Client: The target is bacterial phosphopantetheine adenylyltransferase: MKRIVYPGTFDPITRGHIDLVERASKLFDTVVLAVANSEKKQPMFALQERMELCAEALSHLPNIEVCSFTGLTVELAQEQNCHSILRGVRTVADYEYELQLANMNRALAPDLETVFLTPGESLSYVSSSLLREIASMGGDVSRFVPDNVMVALNARFSRK

The starting minibinder is: GKELRIKADDLKDDKEEWKKLLKLLENYSIITVEIGLASLTVIKVDGAFDIIPERKEGSSEENWKKVLRLGAFIHQYIRADEN

Computed backbone of the complex, before any changes:
């Protein structure tokens, strides 16, 4: 059984993330979406919220598992019995940066591979950090997020 | 930019110790962390980071793995948000 793990903060999950998971779900028997437990000081959404938003957004796919993790992604992959780590890349700069981690992870765990996929050619390339910034300033981000995330964002910012 | 070299032979495999090293990047453009004969260089240029592990002949597997784990942690911490 080919298992791949997709680690990230998903704060929040975006249509770009969903597209990447959809692509991976066609290539692997199981995609484990792993939500990072608070590596940042102040995430917008609590861990449980992020996990619920992810699970709901991906409920149309039959082969997705959602978990949380702390620590190194090489350890996460081993814990989840995954032979591969999924990373999304949008630009050459993304790839060069991610290659550094991939090389270190291979040195730490020689049997582990990193798989890079690109999102589709949609306008869903906006990062979660840029999306949070736009939304905090009152911008319309509905093109970039699933409906449940839009509801959660509206609840967070509509009280200002 | 300023450069700093740190001898960290006693570095604990501990997130809080690793985070202390990350705070130094606020004040330095290049930090080299040496653990025995292995080292990790972190270079900050125009908002981008290069994270370069190096292993000299004679470096123990234990020290090399400490450098690799530190490098992986720094990379993950800097890139915490998915694009």
């Amino acid at each position: 059984m080919k298992r791949i793990v997709y680690p990230g903060t998903f704060d929040p999950i975006t249509r770009g993330h969903i597209d990447l998971v959809e692509r991976a779900s066609k290539l692997f028997d199981t995609v484990v979406l792993a939500v990072a437990n608070s590596e940042k000081k102040q995430p917008m959404f609590a861990l449980q919220e992020r996990m619920e938003l992810c699970a709901e957004a991906l409920s149309h796919l039959p082969n997705i598992e959602v978990c949380s993790f702390t620590g190194l992604t090489v350890e996460l992959a081993q814990e989840q019995n995954c032979h591969s780590i999924l990373r999304g890349v949008r630009t050459v700069a993304d790839y060069e940066y991610e290659l550094q981690l991939a090389n270190m992870n291979r040195a730490l765990a020689p049997d582990l591979e990193t798989v890079f996929l690109t999102p589709g050619e949609s306008l869903s390339y906006v990062s979660s950090s840029l999306l949070r910034e736009i939304a905090s300033m009152g911008g319309d981000v509905s093109r970039f997020v699933p409906d449940n995330v839009m509801v959660a964002l509206n609840a967070r910012f509509s009280r200002k | 930019g300023k450069e700093l070299r740190i001898k960290a032979d006693d570095l604990k495999d501990d997130k809080e110790e690793w985070k202390k090293l990350l705070k130094l990047l606020e004040n330095y453009s290049i930090i080299t962390v040496e653990i025995g004969l292995a080292s990790l260089t972190v270079i900050k240029v125009d908002g981008a980071f290069d994270i370069i592990p190096e292993r000299k002949e004679g470096s123990s597997e234990e020290n090399w793995k400490k450098v690799l784990r530190l490098g992986a942690f720094i990379h993950q911490y800097i890139r915490a948000d998915e694009n």

Consultant: All structures and outcomes here come from computation, not from experimental measurement.

Client: Would the binder edits L68Y/I78M/R79F impair recognition of the target?

Consultant: Yes, recognition is predicted to suffer. In the binder's second helix, Y68 keeps leucine's contacts with the target's M104, A107 and L108, but M78 loses hold of Y97, and F79 cannot form arginine's salt bridges to D94 and E98. Leaving those acids unpaired may be costly, though the edits cannot be judged separately.

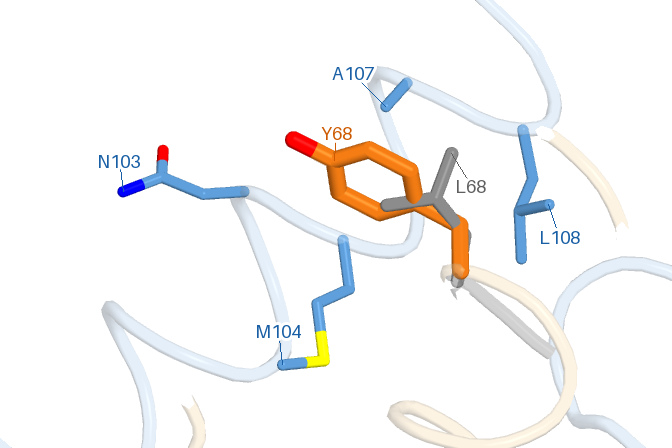
L68Y beside the target's M104, A107 and L108, with the old side chain gray, the new one orange and target residues blue. Dashes in these pictures mark polar contacts in a single prediction; the description keeps to bonds found in a majority of the models.

Client: Does D50E/R79L/D81K make the binder stick better?

Consultant: No, modelled binding is worse. On the fourth strand, E50 loses the hydrogen bond to the target's Q100. L79 lies against Y97 and E98 without salt bridges, and the loop's charge reversal at 81 removes those to K40 and R132. Lost charge pairing is a plausible cause. The starting design remains the baseline.

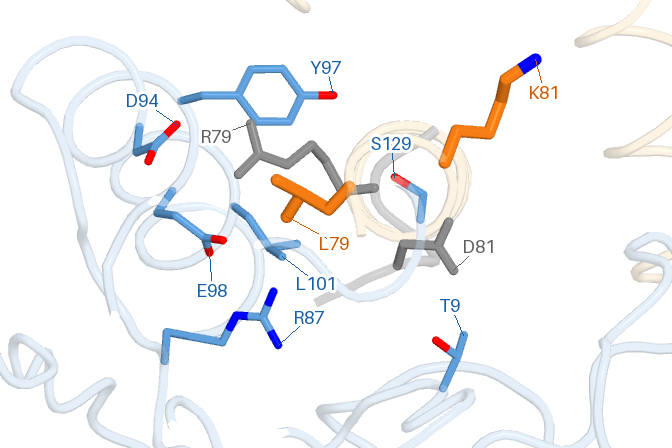
R79L and D81K with the target's D94, Y97 and E98.

Client: How does D50N alone compare with the baseline?

Consultant: Its predicted affinity is a close match. Asparagine keeps the hydrogen bond to the target's Q100, so the negative charge seems unnecessary. The edit is not carried forward.

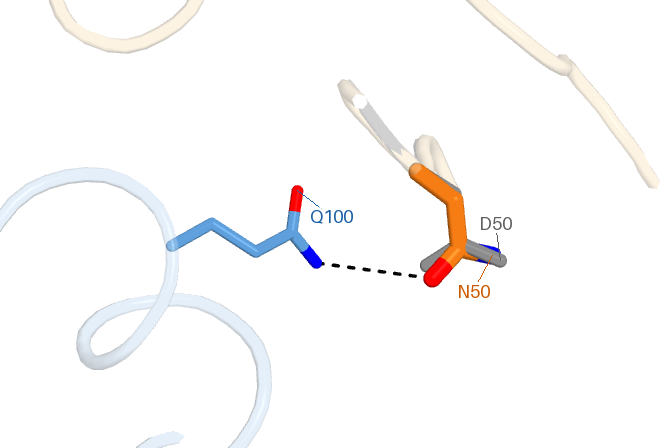
D50N beside the target's Q100.

Client: Is L68I/A72Q/E82R predicted to be the better binder?

Consultant: No, far worse, with no reliable bound structure to inspect. In the baseline, the binder's small A72 sits near the target's L72, L101, M104 and N105, so glutamine might crowd them. Branching at 68 or reversing the loop charge near the target's R87 could also contribute.

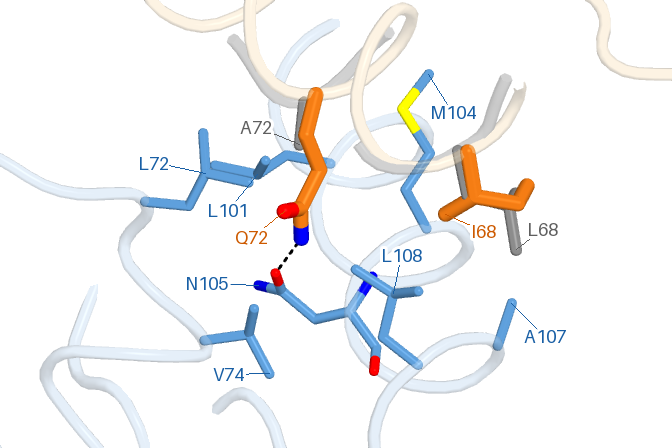
A72Q and L68I with the target's L72, L101, M104 and L108.

Client: Should I prioritize F49P/Q76E/N83Q?

Consultant: Yes, predicted binding rises, and this becomes the baseline. The loop's P49 rests on the target's Y97, which phenylalanine only grazed. Helical E76 gives up a hydrogen bond to G71's backbone but still bonds to T73 and adds contact with L101. Terminal Q83, like asparagine, makes only glancing contact. The binder's A48 and I51 also settle against Y97. Closer packing may explain the gain, but no single edit can be credited.

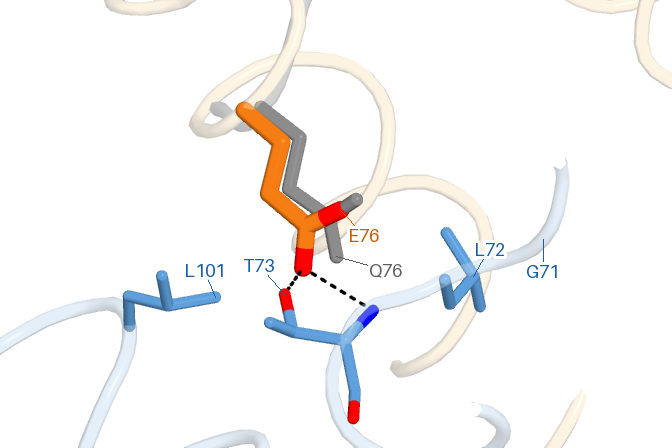
Q76E among the target's G71, L72, T73 and L101.

Client: Would L68W/D81N/E82R impair recognition?

Consultant: Yes, severely in the prediction, which finds no dependable binding arrangement. Tryptophan may be too bulky against the target's M104, A107 and L108, and N81 cannot keep aspartate's salt bridge to R132. E82R also appears in both candidates that fail this way, though never alone.

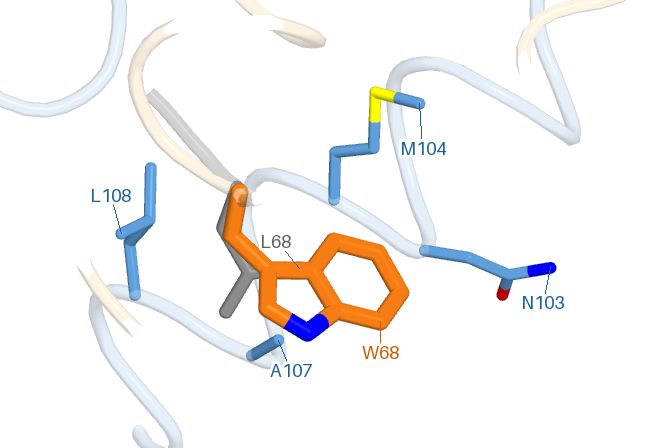
L68W against the target's M104, A107 and L108.

Client: Does L68K make the binder stick better?

Consultant: No, computed binding is much worse. Lysine still lies along the target's M104, A107 and L108, and even adds a hydrogen bond to A107's backbone. That presumably cannot repay the cost of putting a charge on a nonpolar patch.

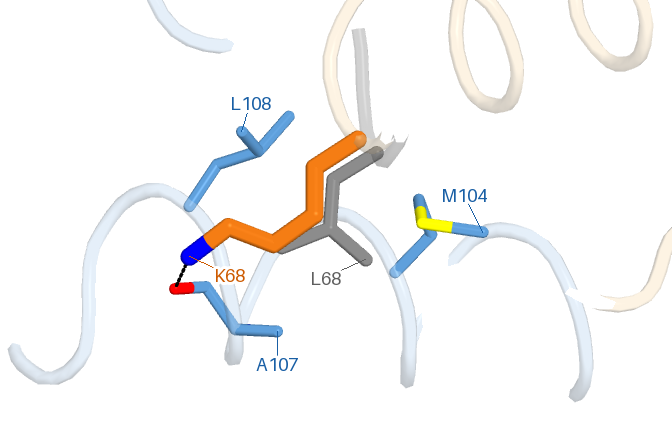
L68K with the target's M104, A107 and L108.

Client: How does R69A compare with the baseline?

Consultant: It falls short in predicted affinity. This helical arginine lies across the target's L72 and L108 and forms a salt bridge with E75. Alanine hardly reaches the leucines and cannot pair with the acid, so both length and charge probably matter.

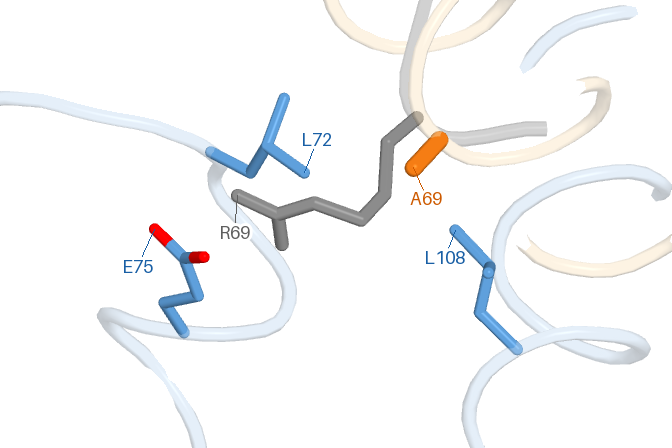
R69A near the target's L72, E75 and L108.

Client: Is I51V predicted to be the better binder?

Consultant: No, it is predicted worse, so the baseline stays. This strand position keeps its backbone hydrogen bond to the target's Q100 and its contact with M104, but the shorter valine no longer reaches Y97. The binder's P49 also comes away from that ring, suggesting looser local packing.

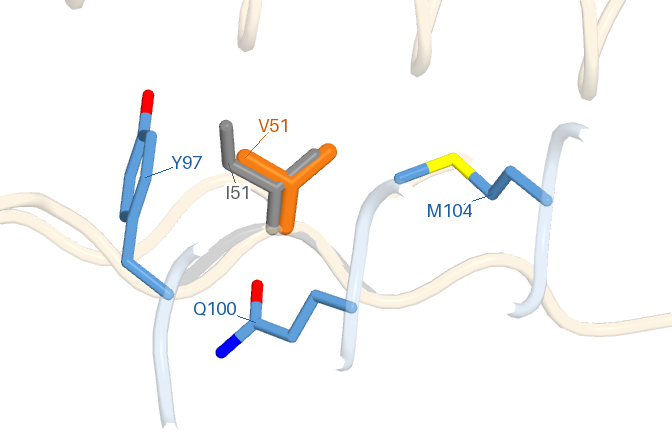
I51V with the target's Y97, Q100 and M104.

Client: Should I prioritize A48L?

Consultant: Yes, binding is expected to rise, and A48L joins the baseline. Both residues touch the target's Y97 from a binder loop, but leucine probably covers more of the ring. The gain comes even though the binder's Y77 loses contact with E39 and its D81 loses a hydrogen bond to T9.

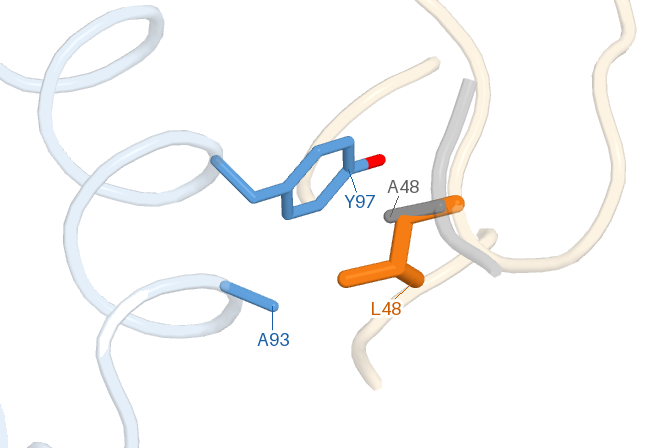
A48L beside the target's A93 and Y97.

Client: Would D81A impair recognition?

Consultant: No, predicted recognition stays steady. In this baseline, D81 only brushes the target's K40 and S129, so alanine apparently has little to lose. The salt bridges seen in earlier models may be dispensable.

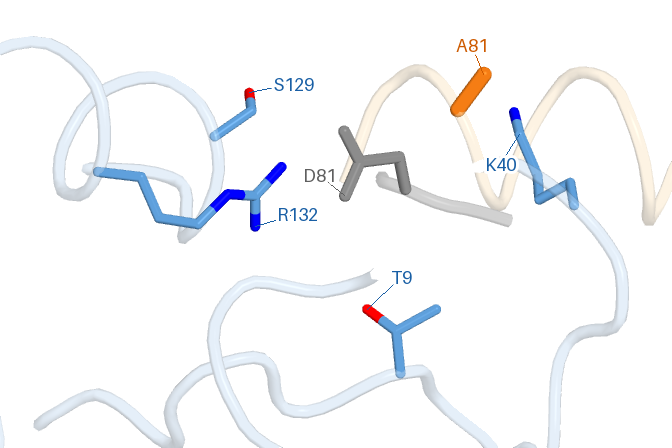
D81A with the target's T9, K40, S129 and R132.

Client: Does D50N make this baseline stick better?

Consultant: No, modelled binding stays roughly where it was. Either residue now makes only marginal contact with the target's Q100. New contacts from the binder's D81 and Q83 bring no evident benefit.

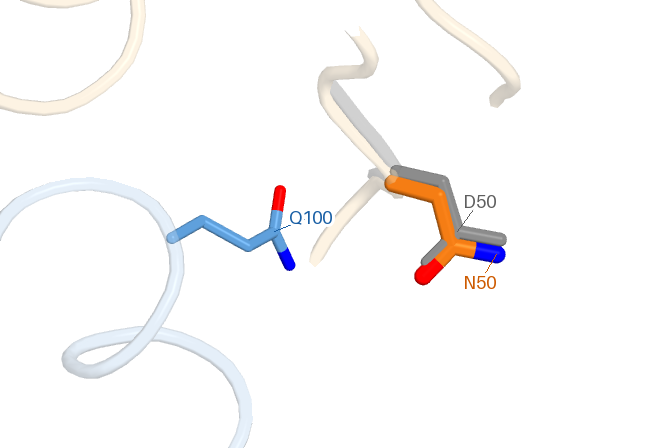
D50N near the target's Q100.

Client: How does V67I compare with the baseline?

Consultant: It matches closely in predicted affinity. Although next to L68 in the binder's helix, neither residue makes lasting contact with the target, so the extra carbon likely adds nothing to the interface.

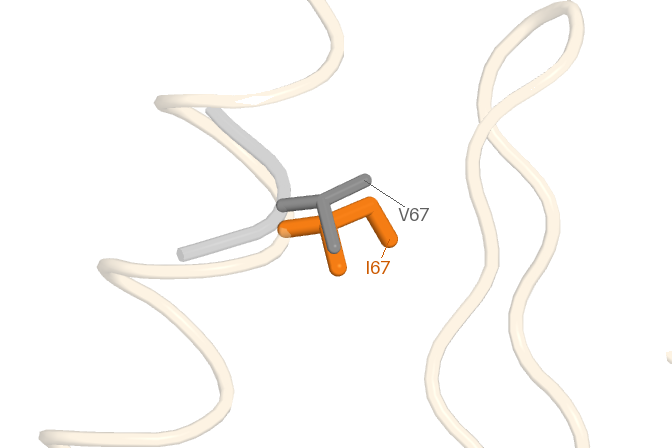
V67I, with no target residue close enough to show.

Client: Is E82I predicted to be the better binder?

Consultant: No, it is predicted comparable, and the baseline again stays. Glutamate skims the target's R90 and S127, and isoleucine skims S129. Elsewhere, the binder's E76 gains a salt bridge to R87 while its R79 loses one to D94, changes that may offset each other.

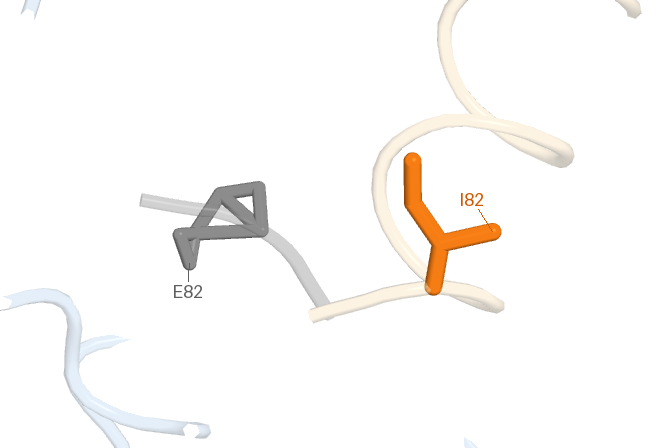
E82I, with the old binder overlaid on the new pose and no target residue near enough to show.

Client: Should I prioritize H75F?

Consultant: Yes, predicted binding rises, making this the baseline. From the second helix, histidine hydrogen-bonds to the target's Y97 and presses against Y97, E98 and L101. Phenylalanine gives up the hydrogen bonding, keeps that packing and adds Q100. The binder's P49 and I51 stop packing against Y97, though P49's backbone now bonds to it. A larger, nonpolar ring seems to suit this site.

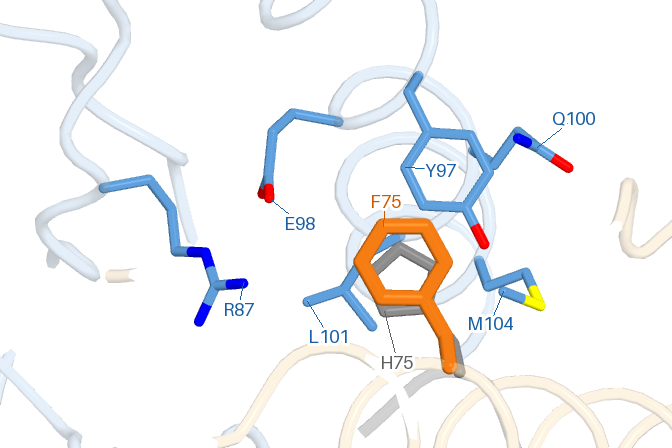
H75F among the target's Y97, E98, Q100 and L101.

Client: Which design is best overall?

Consultant: The one carrying A48L/F49P/H75F/Q76E/N83Q, which is predicted to bind far better than the start, with a confidently modelled interface.

Its sequence is: GKELRIKADDLKDDKEEWKKLLKLLENYSIITVEIGLASLTVIKVDGLPDIIPERKEGSSEENWKKVLRLGAFIFEYIRADEQ

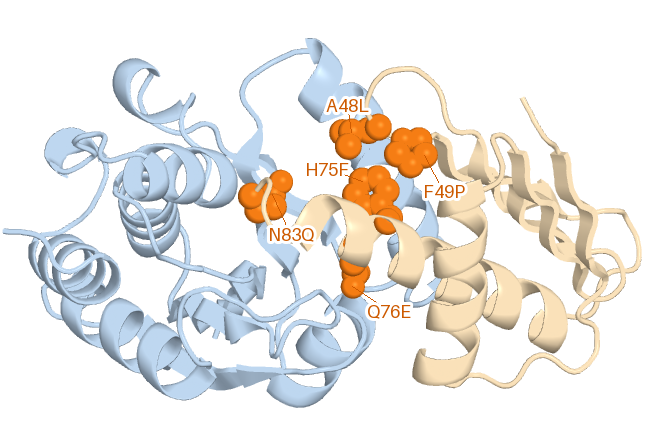
The final complex, with the target pale blue, the binder pale orange and side chains that differ from the start as orange spheres.

Client: What does this target want from a binder?

Consultant: The predictions favor nonpolar coverage of the target helix running from Y97 to L108. That means leucine at binder position 48 against Y97, phenylalanine at 75 against Y97 and L101, isoleucine at 51 against M104, and leucine at 68 against M104, A107 and L108.

Around that core, they favor arginine at 69 to pair with the target's E75. Arginine at 79, facing D94 and E98, also looks worth keeping, although it is only ever replaced alongside other edits. P49, Q83 and E76, which hydrogen-bonds to the target's T73, are supported as a set. Binder positions 50, 67, 81 and 82 tolerate the single edits tried.

The predictions argue against lysine at 68 and against shortening 51 or 69. Aromatics or isoleucine at 68, glutamine at 72 and positive charges at 81 or 82 also deserve caution, though that evidence comes only from combined edits.